# Recognition of a TonB C-terminal domain by a minibinder

The target is a TonB C-terminal domain-containing protein from unclassified Puniceicoccaceae.

Target sequence: MSAAFGLGGFSTRPDAMAEMKEFFMVSELDEKPRMINFVRPEKPFLLRKDRVSGYTRVRFRVDENGDMLRIERFTETTHPILEDSVRAVFKRWKMTEPRKNGRPVKAIVELPIKF

Starting binder sequence: GVSEEALKRAFSKYRDYAKENGKHPFEFSDEEVGAFIKNHLTEEERDSLREYFGPAAFDDDDFPQHFFFAFLLFFA

Computed backbone of the complex, before any changes:
Amino acid sequence: MSAAFGLGGFSTRPDAMAEMKEFFMVSELDEKPRMINFVRPEKPFLLRKDRVSGYTRVRFRVDENGDMLRIERFTETTHPILEDSVRAVFKRWKMTEPRKNGRPVKAIVELPIKF
Amino acid sequence: GVSEEALKRAFSKYRDYAKENGKHPFEFSDEEVGAFIKNHLTEEERDSLREYFGPAAFDDDDFPQHFFFAFLLFFA
Repeated sequence: MSAAFGLGGFSTRPDAMAEMKEFFMVSELDEKPRMINFVRPEKPFLLRKDRVSGYTRVRFRVDENGDMLRIERFTETTHPILEDSVRAVFKRWKMTEPRKNGRPVKAIVELPIKF
Repeated sequence: GVSEEALKRAFSKYRDYAKENGKHPFEFSDEEVGAFIKNHLTEEERDSLREYFGPAAFDDDDFPQHFFFAFLLFFA
């Protein structure tokens, strides 16, 4: 907050450092993000050909602007090839801003993607 | 404004509807979700969705998908 912290060798700053790295779980948010641009992953030919349904549950990180950061892991997958389909479009997804205490924050989101 | 109670009822009705049909909520097609919104919600509940998502999103062809994702995250 104030320039008065400029120097004291006082330990002014553990709170700032802790806040700089936090990702919030969706359950911790005051305003949960909503998907606003969902590019649907392509159903792989092998599954389309045989009319097989499947899904993959993806856990991923979203920044303060609602932009996709990276996939942490797939937590449940019926067919491993579906994960590649998600990876191909993941960065094109967009969500609304996750919010905590009136501020945009980074979040961890988990969603099942159906094929 | 958004009636938070009506919004919660809409999402809870979808959860209960899936249970009554012996399905996990993600097993419904977009067409089935759209039909649920049209046929099994009250006008107050649809109005709450319209206010929550905005009229443009509510009328979007992809609204069933947005409804489903919001449902999942609402109960996360």

All structures here are computed rather than measured, so every effect on binding is a prediction.

## Trial 1: F28Q + F68Y + F69Y

The starting binder is the first template, the best design so far. Its F28 makes a backbone hydrogen bond to target K114, F68 rests on target P112, and F69 lies against target M35, F38, L111 and I113. Once F28Q + F68Y + F69Y is adopted, the binder is predicted to bind more loosely, and the template stays. The variant cannot be placed reliably. All three mutations add polarity, which may be costly against nonpolar partners.

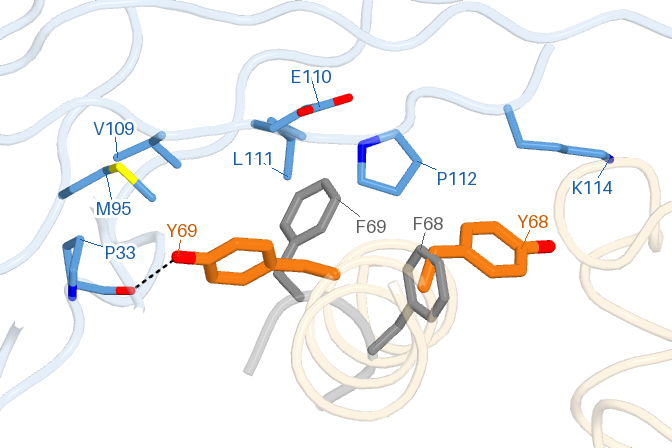
F69Y and F68Y near target L111, P112 and K114, with old side chains gray, new ones orange and target residues blue. These views use one predicted model apiece and draw its polar contacts as dashes; the text goes by what most predictions agree on, which may be fewer bonds.

## Trial 2: F28S + H66N + L73A

Besides F28, this trial alters binder H66, which hydrogen-bonds to the target's M35 backbone and touches its I36, and L73, which meets target V26, V109 and L111. What F28S + H66N + L73A produces is much weaker predicted binding. No dependable complex emerges, but the smaller side chains plausibly give up hydrophobic packing.

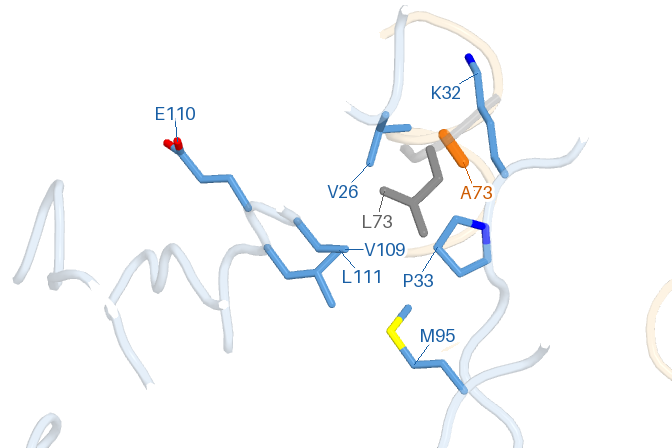
L73A near target V26, V109 and L111.

## Trial 3: E27D + F69M

Binder E27, in a loop, has no lasting target contact, while F69, in helix 4, faces the target's nonpolar patch around F38. Introduced into the template, E27D + F69M yields a predicted gain in binding, and both mutations are carried forward.

D27 only grazes target Y55 and K114. M69 keeps target M35, F38 and L111 and exchanges I113 for P112. Binder Q65 gains a hydrogen bond to the target's P112 backbone, although the salt bridge from binder D30 to target R40 disappears. Flexible methionine may let the helix settle better than a rigid ring does, but neither mutation is tested alone.

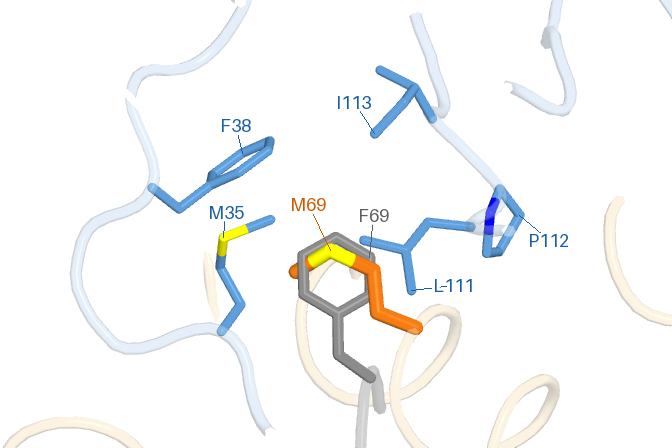
F69M among target M35, F38, L111, P112 and I113.

## Trial 4: H24S + Y52F + Q65D

Binder H24 brushes target Y55 and E76, and Y52 leans on target R34. Binder Q65 touches target F38 and I113 and hydrogen-bonds to the backbone of P112 and K114. With H24S + Y52F + Q65D, the binder is likely far looser than the template. Its position is uncertain, but aspartate, shorter than glutamine and unable to donate hydrogen bonds, probably cannot reproduce those backbone contacts.

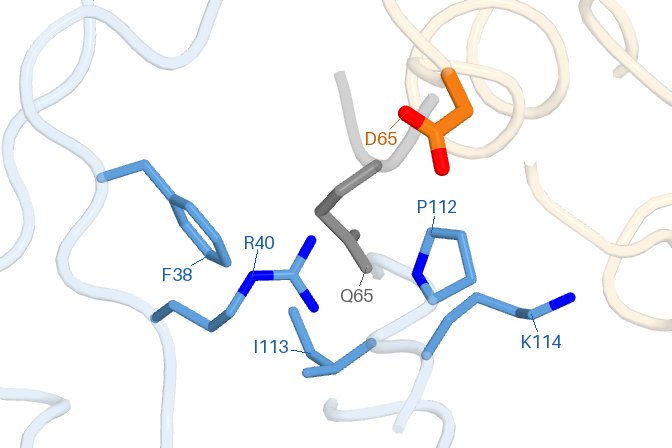
Q65D, overlaid on the template's pose, near target F38, P112 and K114.

## Trial 5: F26L + F28W + H66R

Binder F26 lies against target Y55, R57 and P112; both it and F28 make backbone hydrogen bonds to target K114. Binder H66 now touches target F38. The computed verdict on F26L + F28W + H66R is a large loss in affinity. Without a trustworthy complex, the cause stays open. Leucine lacks the flat face that suits tyrosine, arginine and proline partners, and arginine adds charge to a binder facing several basic residues.

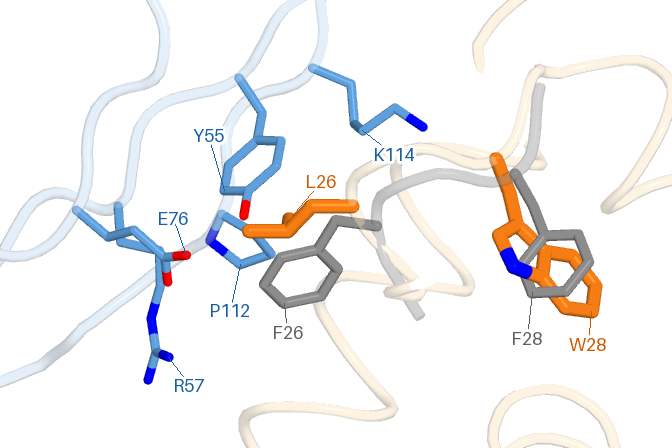
F26L and F28W, overlaid on the template's pose, near target Y55, R57 and K114.

## Trial 6: A18S + Y52R + L72A

Binder A18 makes no persistent target contact, Y52 touches target R34, and L72 meets target R57, E110, L111 and P112. Once A18S + Y52R + L72A is adopted, the binder is predicted to bind more tightly, and this variant becomes the template.

S18 stays off the interface, R52 still touches target R34 despite their like charges, and A72 retains only target P112. These contacts do not explain the gain, though alanine might relieve crowding against the target's strand.

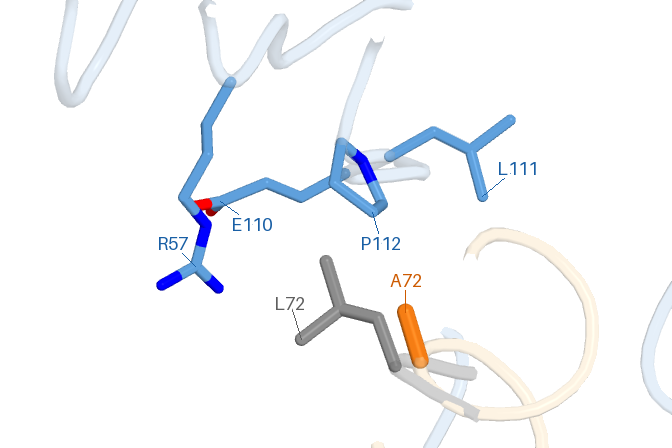
L72A beside target R57, E110, L111 and P112.

## Trial 7: F26Q + M69V

Binder F26 now rests on target R57 and P112, and M69 on target M35, F38 and L111. What F26Q + M69V produces is far weaker predicted binding. The model finds no convincing placement. Losing an aromatic face while shortening a hydrophobic anchor probably weakens two parts of the interface at once.

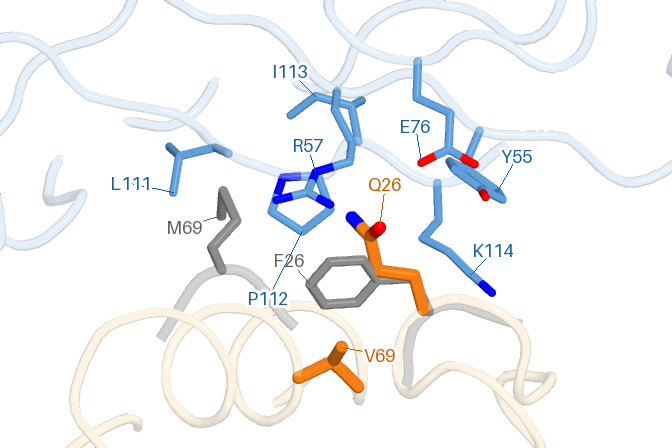
F26Q and M69V, overlaid on the template's pose, near target R57, L111 and P112.

## Trial 8: D47E + M69I

Binder D47, in helix 3, has no regular target partner, whereas M69 sits in the nonpolar patch. Introduced into the template, D47E + M69I causes a large predicted loss in binding. The binding geometry is unresolved, but M69I is the likelier cause: isoleucine branches next to the backbone and may not fit where methionine does.

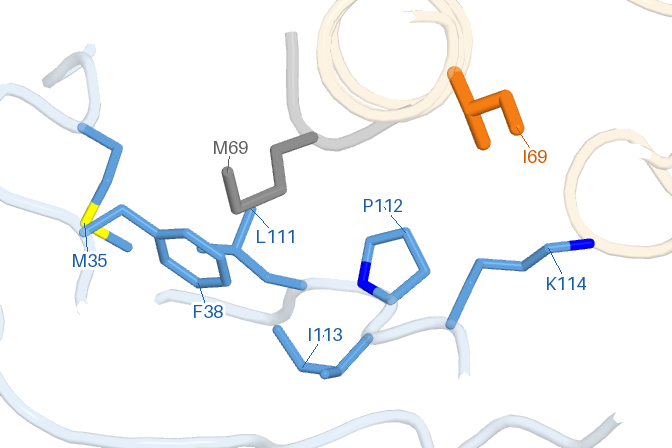
M69I, overlaid on the template's pose, near target M35, F38 and L111.

## Trial 9: F28D + F68M

Both binder residues engage target K114, F28 through its backbone and F68 through packing. With F28D + F68M, the binder is likely much looser than the template. No reliable arrangement is found. Aspartate could in principle keep the backbone bond, so the F28 ring may support the binder's own loop, or the F68 ring may be needed against the lysine.

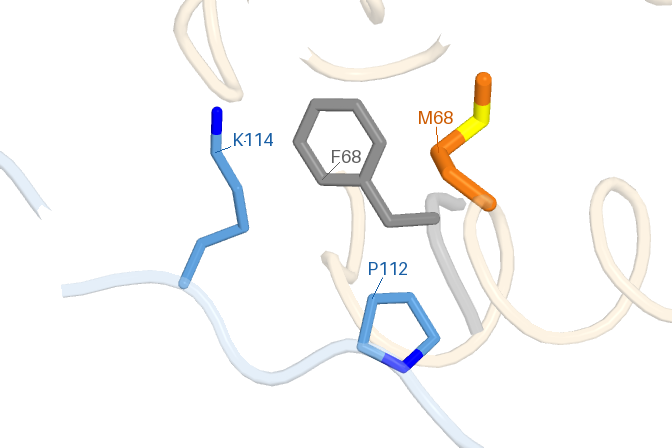
F68M, overlaid on the template's pose, beside target P112 and K114.

## Trial 10: D27E + Q65Y + H66M

Binder D27 skims target Y55 and K114, Q65 bonds to the target backbone at P112 and K114, and H66 touches target F38. For D27E + Q65Y + H66M, the expectation is a steep fall in affinity.

E27 and M66 hold no stable contacts. Y65 touches target F38, R40 and K114 and keeps the K114 backbone bond, but loses the one to P112. Tyrosine apparently cannot replace glutamine's compact donor and acceptor pair.

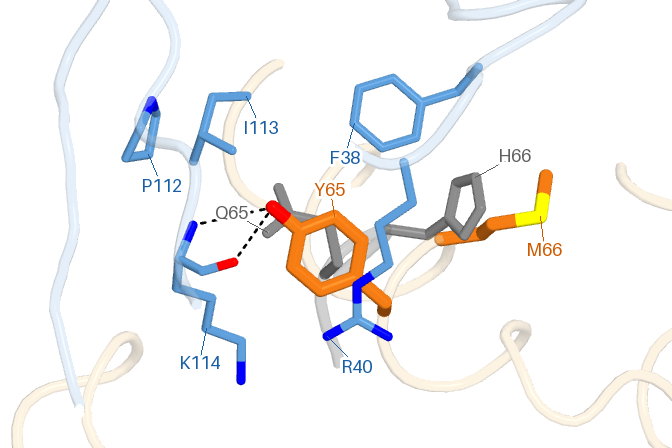
Q65Y and H66M near target F38, R40, P112 and K114.

## Trial 11: R46Q + D47A + M69L

Binder R46 and D47 make no sustained target contacts; M69 touches target M35, F38 and L111. Once R46Q + D47A + M69L is adopted, the binder is predicted to bind far more loosely.

Q46 and A47 remain off the interface. L69 no longer reaches target M35, and binder Q65 loses its bond to the target's P112 backbone. This suggests that reach and shape matter at position 69, beyond hydrophobicity.

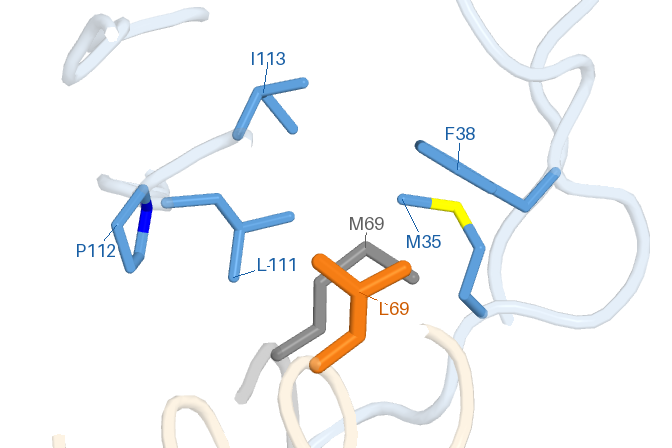
L69 replacing M69 (M69L) near target M35, F38 and L111.

## Trial 12: Q65F + M69Y

Binder Q65 and M69, one helical turn apart, both touch target F38, with Q65 also bonding to the target backbone. What Q65F + M69Y produces is much weaker computed binding.

F65 meets target F38 and R40 but makes no hydrogen bonds. Y69 takes over the bonds to the target's P112 and K114 backbone, yet loses M35, while binder F68 and A72 lose their packing. The two rings probably shift the helix.

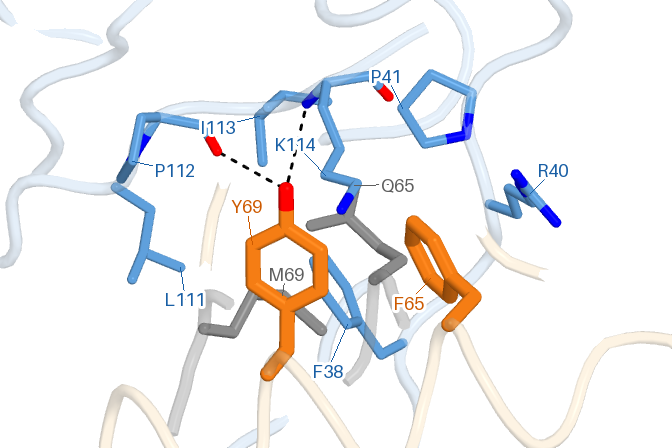
M69Y and Q65F near target F38, R40, P112 and K114.

## Trial 13: F26Y + M69F

Binder F26 contacts target R57 and P112, and M69 occupies the patch beside target F38. Introduced into the template, F26Y + M69F produces a predicted loss in binding.

Y26 adds target Y55 and F69 adds target I113, but binder F74 loses a backbone hydrogen bond to target K32. Extra contacts need not mean a better fit, and the result is consistent with trial 3 in favoring methionine.

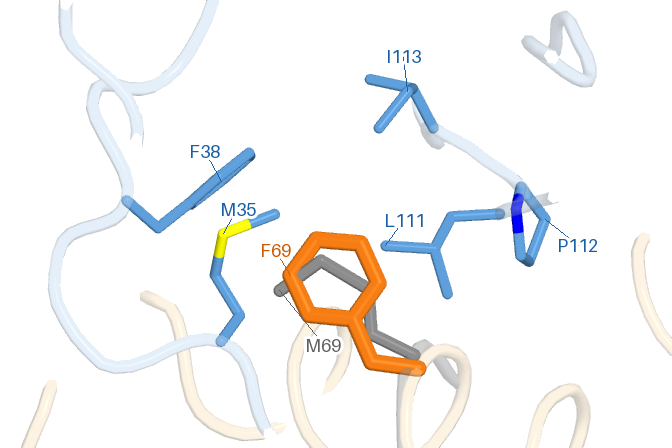
M69F among target M35, F38, L111 and I113.

## Trial 14: R52Y + H66P + A76N

Binder R52 adjoins target R34, and H66 touches target F38. The binder's terminal A76 rests on target V26 and makes a backbone hydrogen bond to target K32. With R52Y + H66P + A76N, the binder is likely far looser than the template.

Y52 gains a backbone bond to target R34, but P66 loses contact and N76 only brushes target S27 and R57. Proline may also distort helix 4.

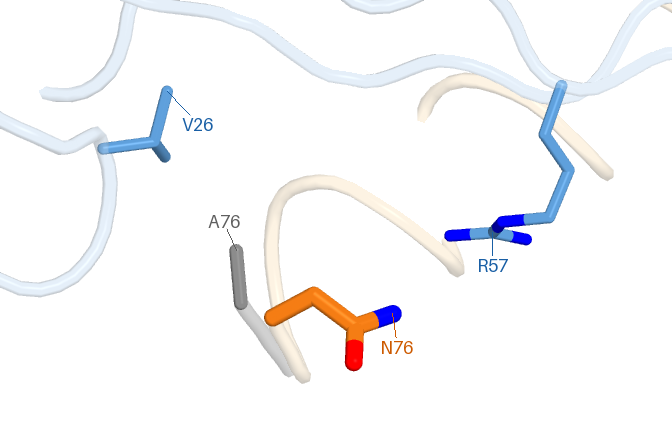
A76N near target V26 and R57.

## Trial 15: D62E + A76L

Binder D62 forms a salt bridge with target R40, and A76 holds the binder's end against target V26 and K32. The forecast for D62E + A76L is a loss in affinity.

E62 preserves the bridge, whereas L76 leaves V26 and K32 and merely grazes target R57. Binder F74 also loses its K32 bond. As with asparagine, a larger residue seems to dislodge the terminus.

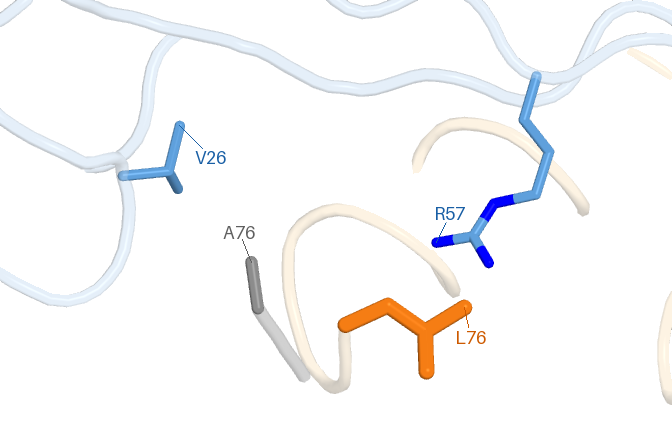
A76L near target V26 and R57.

## Trial 16: D62W + Q65K + M69V

Binder D62 pairs with target R40, Q65 bonds to the target backbone, and M69 fills the nonpolar patch. Once D62W + Q65K + M69V is adopted, the binder is expected to bind much more loosely. The complex is poorly defined. Removing an acid and adding a lysine near target R40 probably trades attraction for repulsion, and valine again shortens the anchor.

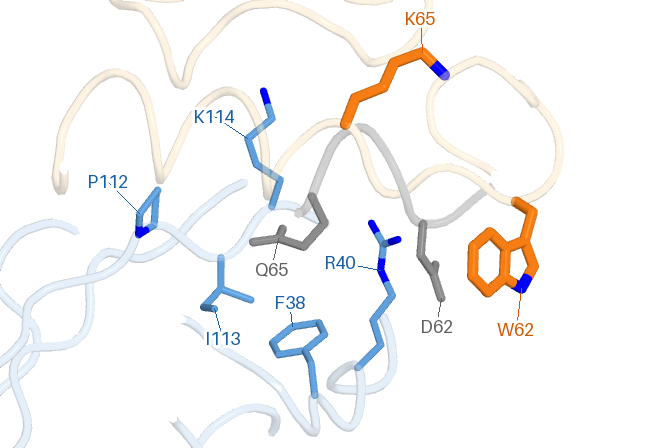
D62W and Q65K, overlaid on the template's pose, near target F38, R40 and K114.

## Trial 17: D27E + P64V + F71Y

Binder D27 lightly touches target Y55 and K114; P64 and F71, in helix 4, have no consistent target partners. What D27E + P64V + F71Y produces is tighter predicted binding, and all three mutations are kept.

E27 now lies against target Y55, V64 meets target K114, and Y71 stays off the interface. The gain comes even though binder F26 and F28 lose their backbone bonds to K114. New packing or a more regular helix without proline may compensate. D27E also appears in the unfavorable trial 10, so it earns no separate credit.

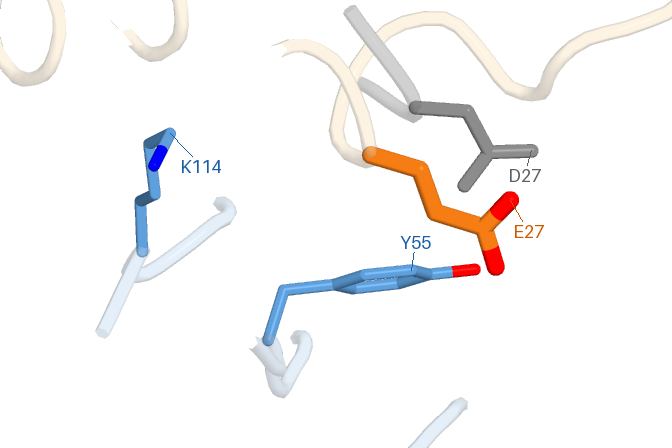
D27E beside target Y55 and K114.

## The resulting design

The best design is that of trial 17, confidently modeled and predicted to bind far better than the start. It carries A18S + Y52R + P64V + F69M + F71Y + L72A, with position 27 back at glutamate.

Final binder sequence: GVSEEALKRAFSKYRDYSKENGKHPFEFSDEEVGAFIKNHLTEEERDSLRERFGPAAFDDDDFVQHFFMAYALFFA

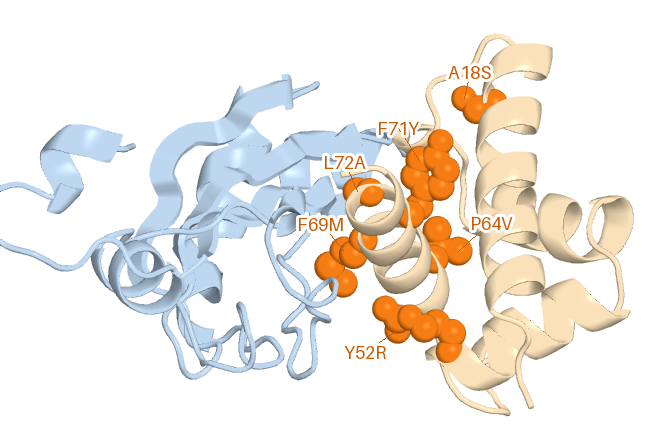
The final complex, with the target pale blue, the binder pale orange and side chains that differ from the start as orange spheres.

## What this target asks of a binder

Because mutations always come in groups, each preference is an inference. The predictions favor a helix laid along the target's strand from L111 to K114. Binder position 69 suits long, flexible methionine against target M35, F38 and L111, and position 65 suits glutamine, bonded to the target backbone. Leucine at 73 covers target V26 and L111, while small alanines at 72 and 76 fit against target P112 and V26.

Around this core, the models favor phenylalanine at binder 26 against target Y55, R57 and P112, and retaining binder F28, H66 and F68. Binder V64 adds packing on target K114, and acids at binder 30 and 62 pair with target K114 and R40.

The predictions argue against branched or aromatic residues at binder 69, charged or aromatic residues at 65, proline at 66 and larger side chains at 76.